Interface substitutions in an antibody Fv against a putative Se/S carrier protein-like domain

The target was a bacterial putative Se/S carrier protein-like domain-containing protein, possibly represented here by a single domain. Its site spanned strands, adjoining loops and helices, and mixed nonpolar with charged side chains. All structures and binding effects below were computed, and confirming them would require experiments.

Target sequence: MKEEQAASYGVVLFQSISGALRAEKLLKKQGIDHKLIPVPRHLSSDCGVCLRFLNQNESQIRKTLSGKVEIQSICPL

Starting Fv: VH: QVQLVQSGAEVKKPGASVKVSCKASGYTFTDYDINWVRQAPGQGLEWMGEIVPVIGKTYYDEKFQGRVTMTRDTSISTAYMELSRLRSDDTAVYYCARDEEPGDFSFAYWGQGTTVTVSS VL: DIQMTQSPSFLSASVGDRVTITCRASQSISNDLAWYQQKPEKAPKRLIYKASTLQSGVPSRFSGSGSGTEFTLTISSLQPEDFATYYCQQYESDPPTFGQGTKLEIK

The two are predicted to dock like this:
Amino acid sequence: MKEEQAASYGVVLFQSISGALRAEKLLKKQGIDHKLIPVPRHLSSDCGVCLRFLNQNESQIRKTLSGKVEIQSICPL
Amino acid sequence: QVQLVQSGAEVKKPGASVKVSCKASGYTFTDYDINWVRQAPGQGLEWMGEIVPVIGKTYYDEKFQGRVTMTRDTSISTAYMELSRLRSDDTAVYYCARDEEPGDFSFAYWGQGTTVTVSS
Amino acid sequence: DIQMTQSPSFLSASVGDRVTITCRASQSISNDLAWYQQKPEKAPKRLIYKASTLQSGVPSRFSGSGSGTEFTLTISSLQPEDFATYYCQQYESDPPTFGQGTKLEIK
Repeated sequence: MKEEQAASYGVVLFQSISGALRAEKLLKKQGIDHKLIPVPRHLSSDCGVCLRFLNQNESQIRKTLSGKVEIQSICPL
Repeated sequence: QVQLVQSGAEVKKPGASVKVSCKASGYTFTDYDINWVRQAPGQGLEWMGEIVPVIGKTYYDEKFQGRVTMTRDTSISTAYMELSRLRSDDTAVYYCARDEEPGDFSFAYWGQGTTVTVSS
Repeated sequence: DIQMTQSPSFLSASVGDRVTITCRASQSISNDLAWYQQKPEKAPKRLIYKASTLQSGVPSRFSGSGSGTEFTLTISSLQPEDFATYYCQQYESDPPTFGQGTKLEIK
């Protein structure tokens, strides 16, 4: 875990690549800073890509995706 | 063990395009980003962009947006960087690089570099 | 973009000397800083990441310190193979950016 040393990023983990792509489209539409990256090796998910976000935006991320995209979890980067 | 092997030197005229390849070995290609960094003669290092190989998503530095295209062929574990409408100040060594861990954007592994010379 | 400024740009030193190179960021980058060594006509080699974590296989005479906006690379006892150009790089914020480099030459 990159707790106190981290740049304040978290990741959204997904069950599928299609979920990750849907999430990216939703966040782009809302103008929320994000980036698709490979899943960090200290984490695991059902697909090989996750969405990186600024921790300060976590509540906005949850609100934007809730009920629209199934997510596996939200973790620290 | 991890190796990134790049294509050979190129000489181009202004207005042309160049496409540099980067063949990866020693790891699962789709697990890590490939980044492209260039270095003009006597100058420092400049990040150009990256590609997420599992899905082909690209992120480019604003300076190169519109002139750079990064692609990959996962069947041969190879990434490509193409730079178009070349100018003399695009003369540089072009490197591909990989992080050690996804989400860690410092570059643990580098290709040997590809010299691109643009001259009229 | 976050600007990275190294000092000095050029350093002349003798084998056995203690050498310190500094790197300043235009805004806080926490500890998301790496140091690279580059020899002529070679690709950069990462020495340190997360400001102070030594890359596996790098001699222990290399060390890094700092957080926030000011960072240092120290070589405790300079060896002949250490004459090279050194770059810092931030990876806190996109795009990742590099310092202009510090050329270390033998006196």

Residues were numbered sequentially along each chain, not by an antibody convention. Each variant was compared with the parent sequence, meaning the best design at that point.

Swapping heavy-chain Tyr59 to Leu was predicted to leave the Fv a far weaker binder. In CDR-H2, the tyrosine had rested against target Lys35 and hydrogen-bonded to the backbone of Leu36 on the same strand. No reliable pose emerged for the variant, but leucine, shorter and without a hydroxyl, could not have supplied that bond.

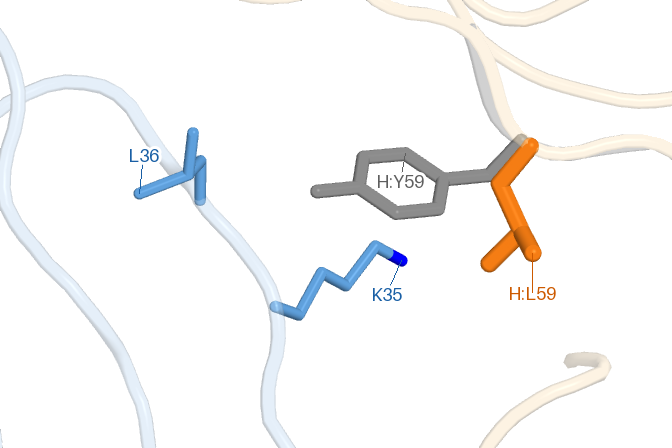
Heavy-chain Tyr59 (gray) to Leu (orange), overlaid on the parent pose, with target Lys35 and Leu36 (blue). In every panel, a dashed line is a polar contact in that particular model; the discussion ignores those that don't recur across predictions.

With heavy-chain Glu101 to Gly, the modelled hold on the target loosened. This CDR-H3 glutamate had lain against target Arg41 and hydrogen-bonded to its backbone. The variant could not be placed with confidence, although removing the side chain presumably cost an attachment to that target loop.

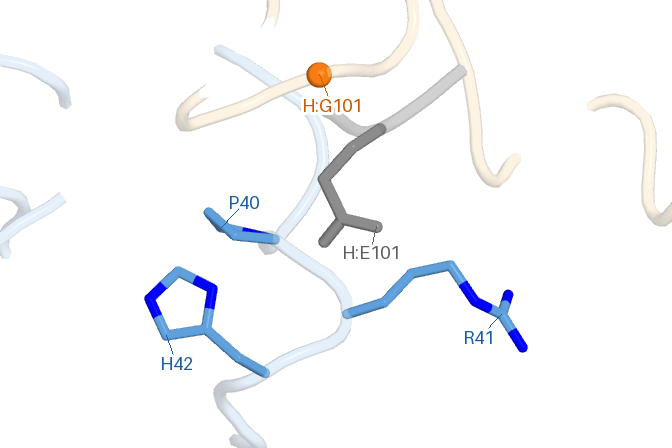
Heavy-chain Glu101 to Gly, overlaid on the parent pose, with target Pro40, Arg41 and His42.

For the heavy-chain Glu101 to Tyr variant, the predicted strength of binding shrank. Its pose was also uncertain. Since neither a large side chain nor none could replace glutamate, the loop around target Arg41 appeared to prefer the carboxylate's particular reach and polarity.

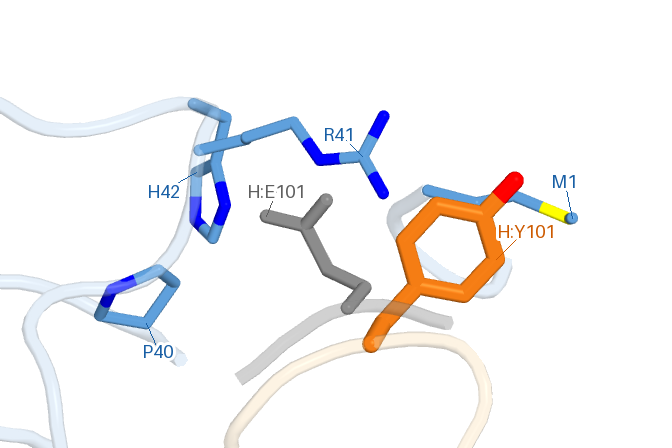
Heavy-chain Glu101 to Tyr, with target Met1, Pro40, Arg41 and His42.

Applied to CDR-H1, heavy-chain Tyr32 to Trp was predicted to be detrimental to binding. Tyrosine had packed against target Arg41. The larger indole may have fitted poorly there, but no dependable pose was available to show it.

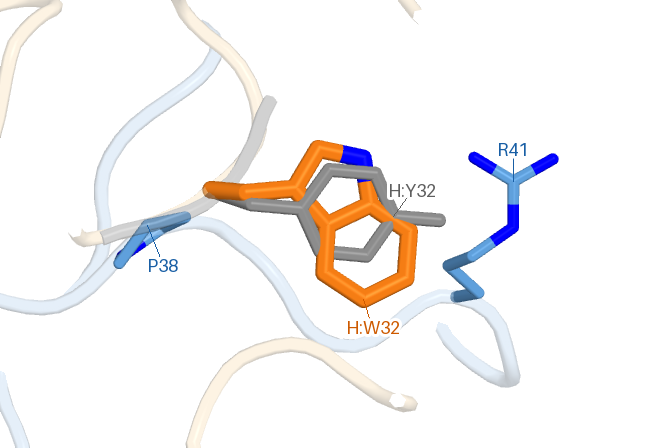
Heavy-chain Tyr32 to Trp, overlaid on the parent pose, with target Pro38 and Arg41.

Introducing heavy-chain Asp33 to Ser together with light-chain Glu92 to Lys gave a far stronger predicted binder, which became the parent sequence. In CDR-H1, serine only grazed target Pro38, where aspartate had packed. In CDR-L3, lysine kept a hydrogen bond from its backbone to target Tyr9, while packing shifted from target Ala7 to Ser8. Heavy-chain Glu101 also gained a hydrogen bond to target His42. Removing a carboxylate from beside a nonpolar proline may have helped, as may reversing a charge near the target's acidic N-terminal segment, but the two contributions could not be separated.

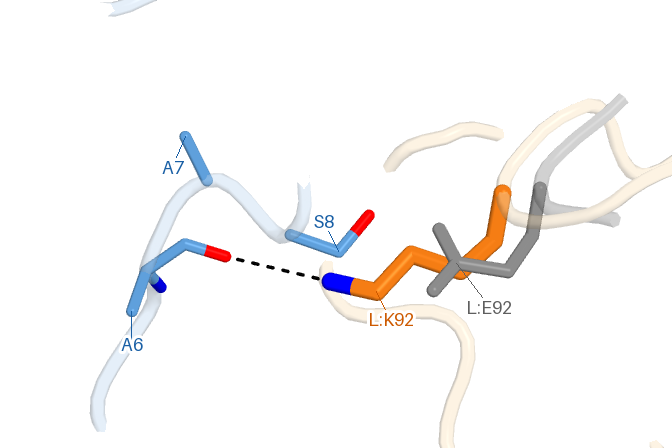
Light-chain Glu92 to Lys, with target Ala6, Ala7 and Ser8.

With light-chain Lys92 to Trp, the computed grip on the target slackened. Tryptophan lay against target Ala7 and Ser8 but lacked the backbone hydrogen bond to Tyr9. The added packing apparently did not compensate for losing that bond, the positive charge, or both.

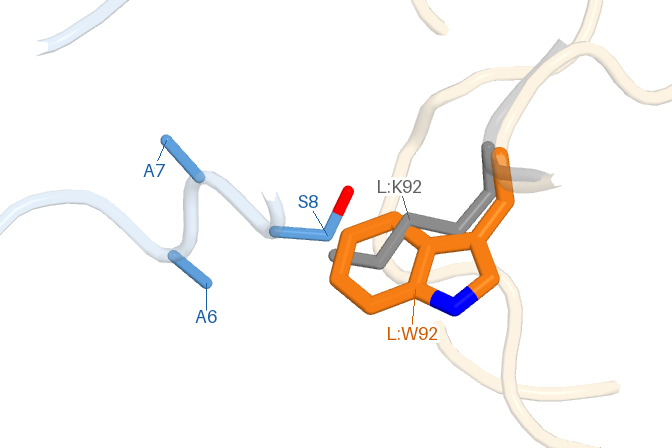
Light-chain Lys92 to Trp, with target Ala6, Ala7 and Ser8.

For the variant combining heavy-chain Ile55 to Asn and light-chain Lys92 to Ala, expected binding strength fell sharply. The CDR-H2 isoleucine had occupied a hydrophobic patch formed by target Ile17, Leu36 and Val49, a surface probably ill suited to a polar amide. However, the lysine side chain was lost simultaneously and the pose was unresolved, so neither substitution could be blamed alone.

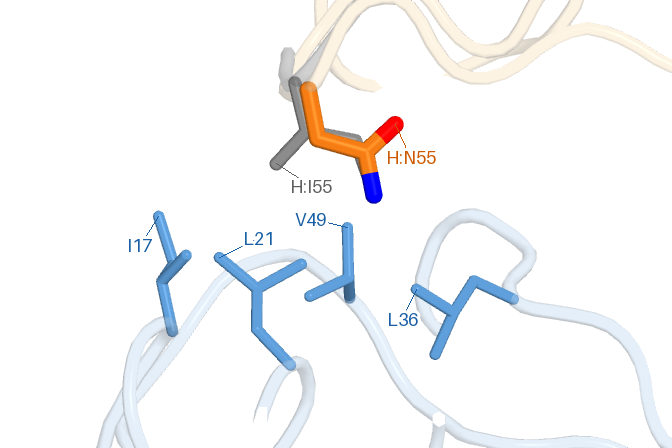
Heavy-chain Ile55 to Asn, overlaid on the parent pose, with target Ile17, Leu21, Leu36 and Val49.

Applied together, light-chain Lys92 to Leu and Pro96 to Asp were predicted to impair binding. Leucine retained the backbone hydrogen bond to target Tyr9 and packed against that residue, while neither side chain at light-chain position 96 made steady target contact. Heavy-chain Phe105 gained packing with target Ile37 and Arg52, but light-chain Asp94 lost its salt bridge to the same arginine. Altered charge or shape in CDR-L3 may have been responsible.

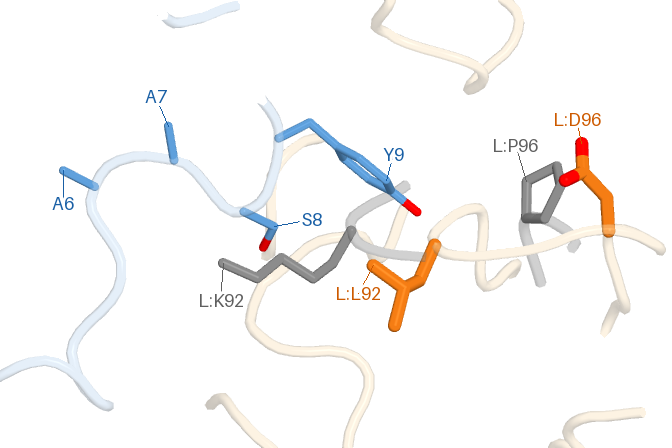
Light-chain Lys92 to Leu and Pro96 to Asp, with target Ala6, Ala7, Ser8 and Tyr9.

Swapping heavy-chain Glu101 to Gly, now in the updated parent sequence, left a far weaker binder in the prediction. Glutamate had contacted target Pro40 and hydrogen-bonded to His42, whereas glycine made no lasting contact. Neighbouring heavy-chain Pro102 also lost target Pro38 and Val39 and met Leu77 instead, suggesting that the glutamate helped keep CDR-H3 aligned on the target loop.

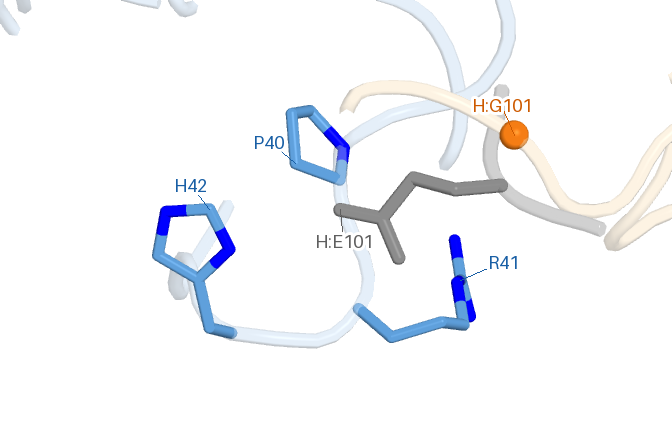
Heavy-chain Glu101 to Gly, with target Pro40, Arg41 and His42.

With heavy-chain Tyr32 to Glu, the predicted hold loosened. Packing against target Arg41 gave way to a salt bridge with it. Ion pairs must repay the cost of shedding water, and this one seemed worth less than the tyrosine's fit, which tryptophan had also failed to match.

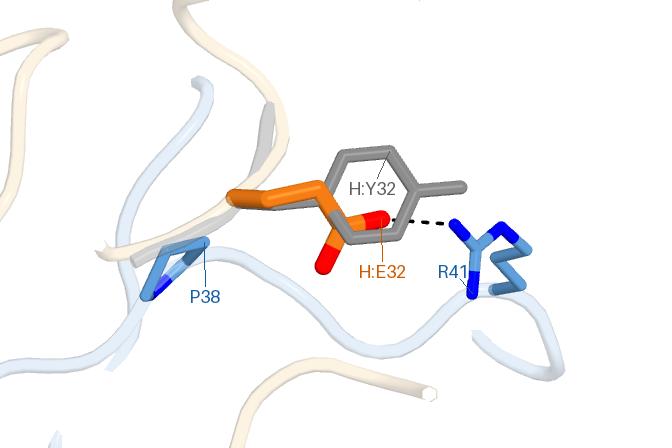
Heavy-chain Tyr32 to Glu, with target Pro38 and Arg41.

For the heavy-chain Val54 to Leu variant, computed binding strength grew, and the substitution was carried forward. The CDR-H2 valine had scarcely reached target Ile17, Gly48 and Val49, whereas the longer leucine settled against them, probably burying more of the hydrophobic patch. Elsewhere, target Arg41 gained a hydrogen bond with heavy-chain Tyr32 and lost its packing and salt bridge with heavy-chain Asp31.

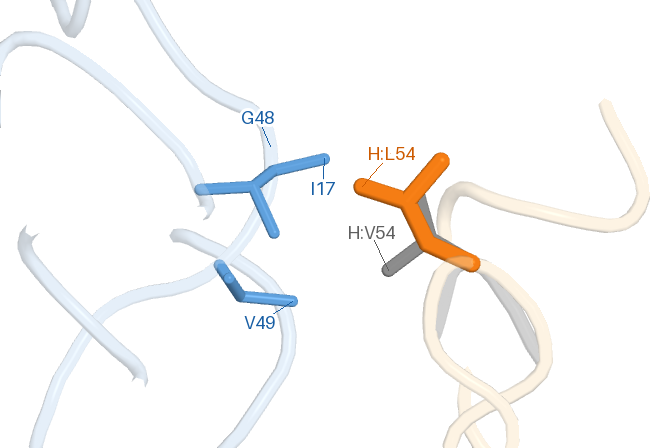
Heavy-chain Val54 to Leu, with target Ile17, Gly48 and Val49.

Applied to CDR-L1, light-chain Ser28 to Asn was predicted to be roughly neutral and was not retained. Serine had brushed target Glu4, and asparagine was similarly marginal against target Glu3 and Ala6, consistent with a position at the rim of the interface.

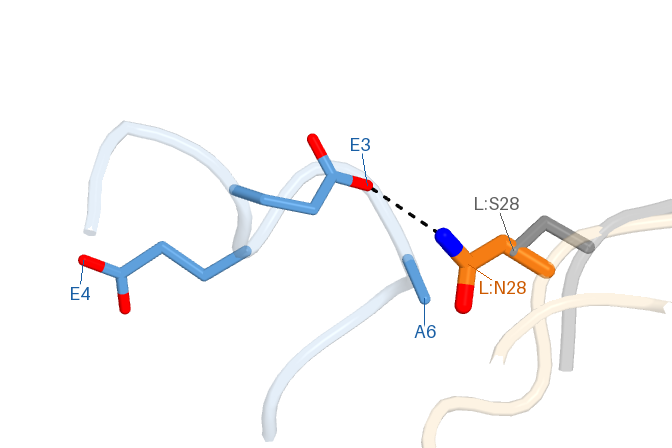
Light-chain Ser28 to Asn, with target Glu3, Glu4 and Ala6.

Changing heavy-chain Tyr59 to Glu was expected to leave a much weaker binder. Despite its complementary charge, glutamate only skimmed target Lys35, and the hydrogen bond to the Leu36 backbone disappeared. Heavy-chain Asp31 recovered its contacts with target Arg41, but heavy-chain Tyr32 lost its hydrogen bond there, and heavy-chain Phe105 lost its packing with target Arg52. Together with the leucine result at this position, this suggested that the strand favored tyrosine's combination of ring and hydroxyl.

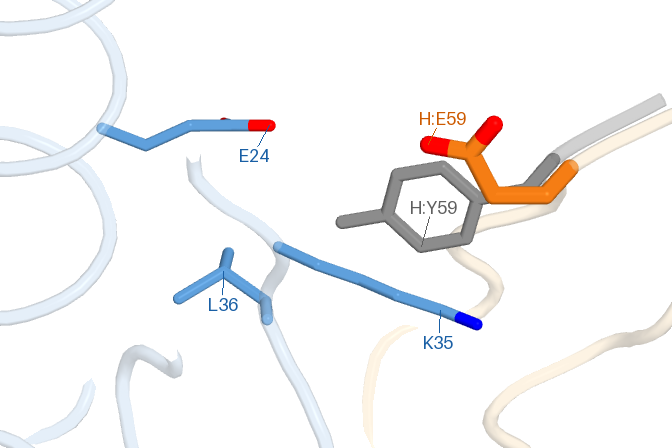
Heavy-chain Tyr59 to Glu, with target Glu24, Lys35 and Leu36.

With heavy-chain Lys57 to Asn and Pro102 to Trp, the modelled hold loosened greatly. In CDR-H2, the salt bridge to target Glu24 was replaced by a faint contact with Leu36. In CDR-H3, tryptophan still covered target Val39 and Pro40 but no longer Pro38. Light-chain Ser93 and Asp94 gained contacts with target Tyr9, while heavy-chain Tyr32 lost its hydrogen bond to target Arg41 and heavy-chain Phe105 parted from target Arg52. Either the lost charge or the lost proline could have contributed.

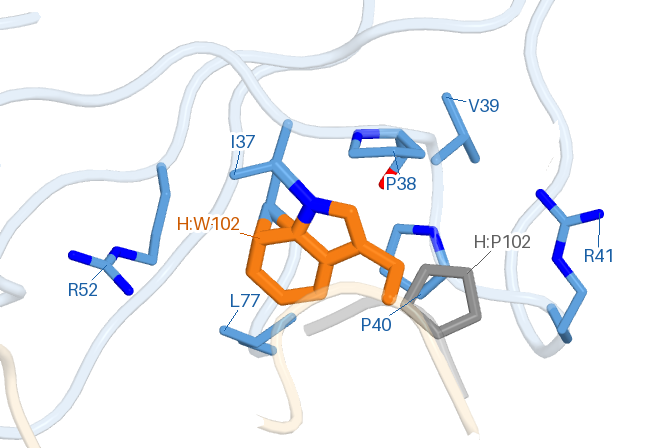
Heavy-chain Pro102 to Trp, with target Ile37 through Arg41, Arg52 and Leu77.

For the light-chain Ser28 to His variant, predicted binding strength persisted at about the same level, and the parent sequence was kept. Histidine lay against target Glu4 and Gln5, making fuller contact than serine had, yet this N-terminal stretch apparently offered little in return.

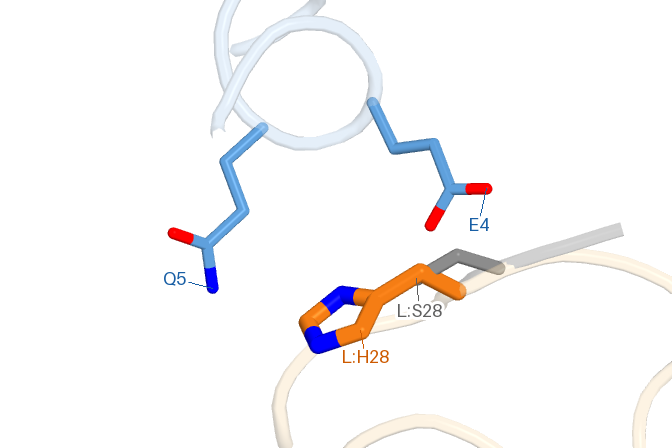
Light-chain Ser28 to His, with target Glu4 and Gln5.

Applied to CDR-H3, heavy-chain Phe105 to Tyr was predicted to benefit binding and was retained. Phenylalanine had packed against target Ile37 and Arg52, whereas tyrosine hydrogen-bonded to target Lys35. The added hydroxyl plausibly extended the polar network around that lysine, which also formed salt bridges with heavy-chain Glu50 and light-chain Asp94.

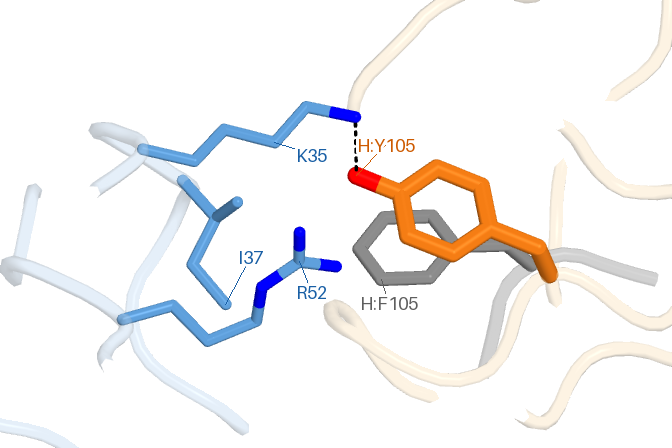
Heavy-chain Phe105 to Tyr, with target Lys35, Ile37 and Arg52.

The best design overall thus carried heavy-chain Asp33 to Ser, Val54 to Leu and Phe105 to Tyr, with light-chain Glu92 to Lys. It had a confidently modelled interface and was predicted to bind far better than the starting Fv.

Final Fv: VH: QVQLVQSGAEVKKPGASVKVSCKASGYTFTDYSINWVRQAPGQGLEWMGEIVPLIGKTYYDEKFQGRVTMTRDTSISTAYMELSRLRSDDTAVYYCARDEEPGDYSFAYWGQGTTVTVSS VL: DIQMTQSPSFLSASVGDRVTITCRASQSISNDLAWYQQKPEKAPKRLIYKASTLQSGVPSRFSGSGSGTEFTLTISSLQPEDFATYYCQQYKSDPPTFGQGTKLEIK

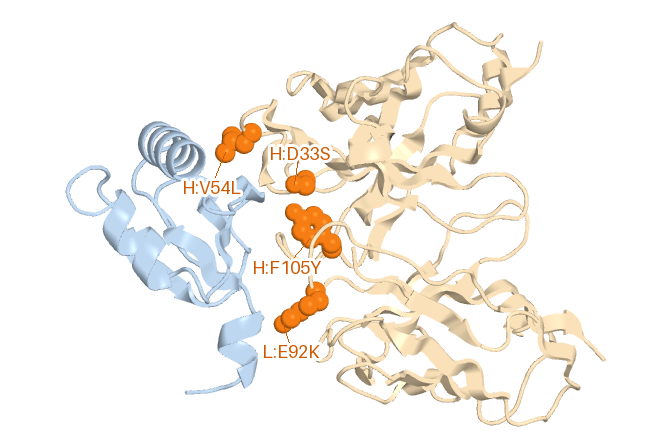
The final complex, with the target pale blue, the Fv pale orange and side chains differing from the start as orange spheres.

Overall, the predictions favored aliphatic side chains long enough to cover target Ile17 and Val49, supplied by heavy-chain Leu54 and Ile55. Around target Lys35, they favored hydrogen-bonding tyrosines at heavy-chain positions 59 and 105, alongside the unvaried heavy-chain Glu50 and light-chain Asp94. The target loop from Pro38 to His42 was best matched by heavy-chain Tyr32, Glu101 and Pro102. Heavy-chain Ser33, heavy-chain Lys57 opposite target Glu24, and light-chain Lys92 completed the preferred surface, although the evidence for heavy-chain positions 33, 55, 57 and 102 came only from paired substitutions. The predictions argued against removing side chains that hydrogen-bonded to the target backbone, introducing tryptophan at the positions tried, or trading a well-seated tyrosine for a complementary charge, and they gave no reward for extra contact at light-chain position 28.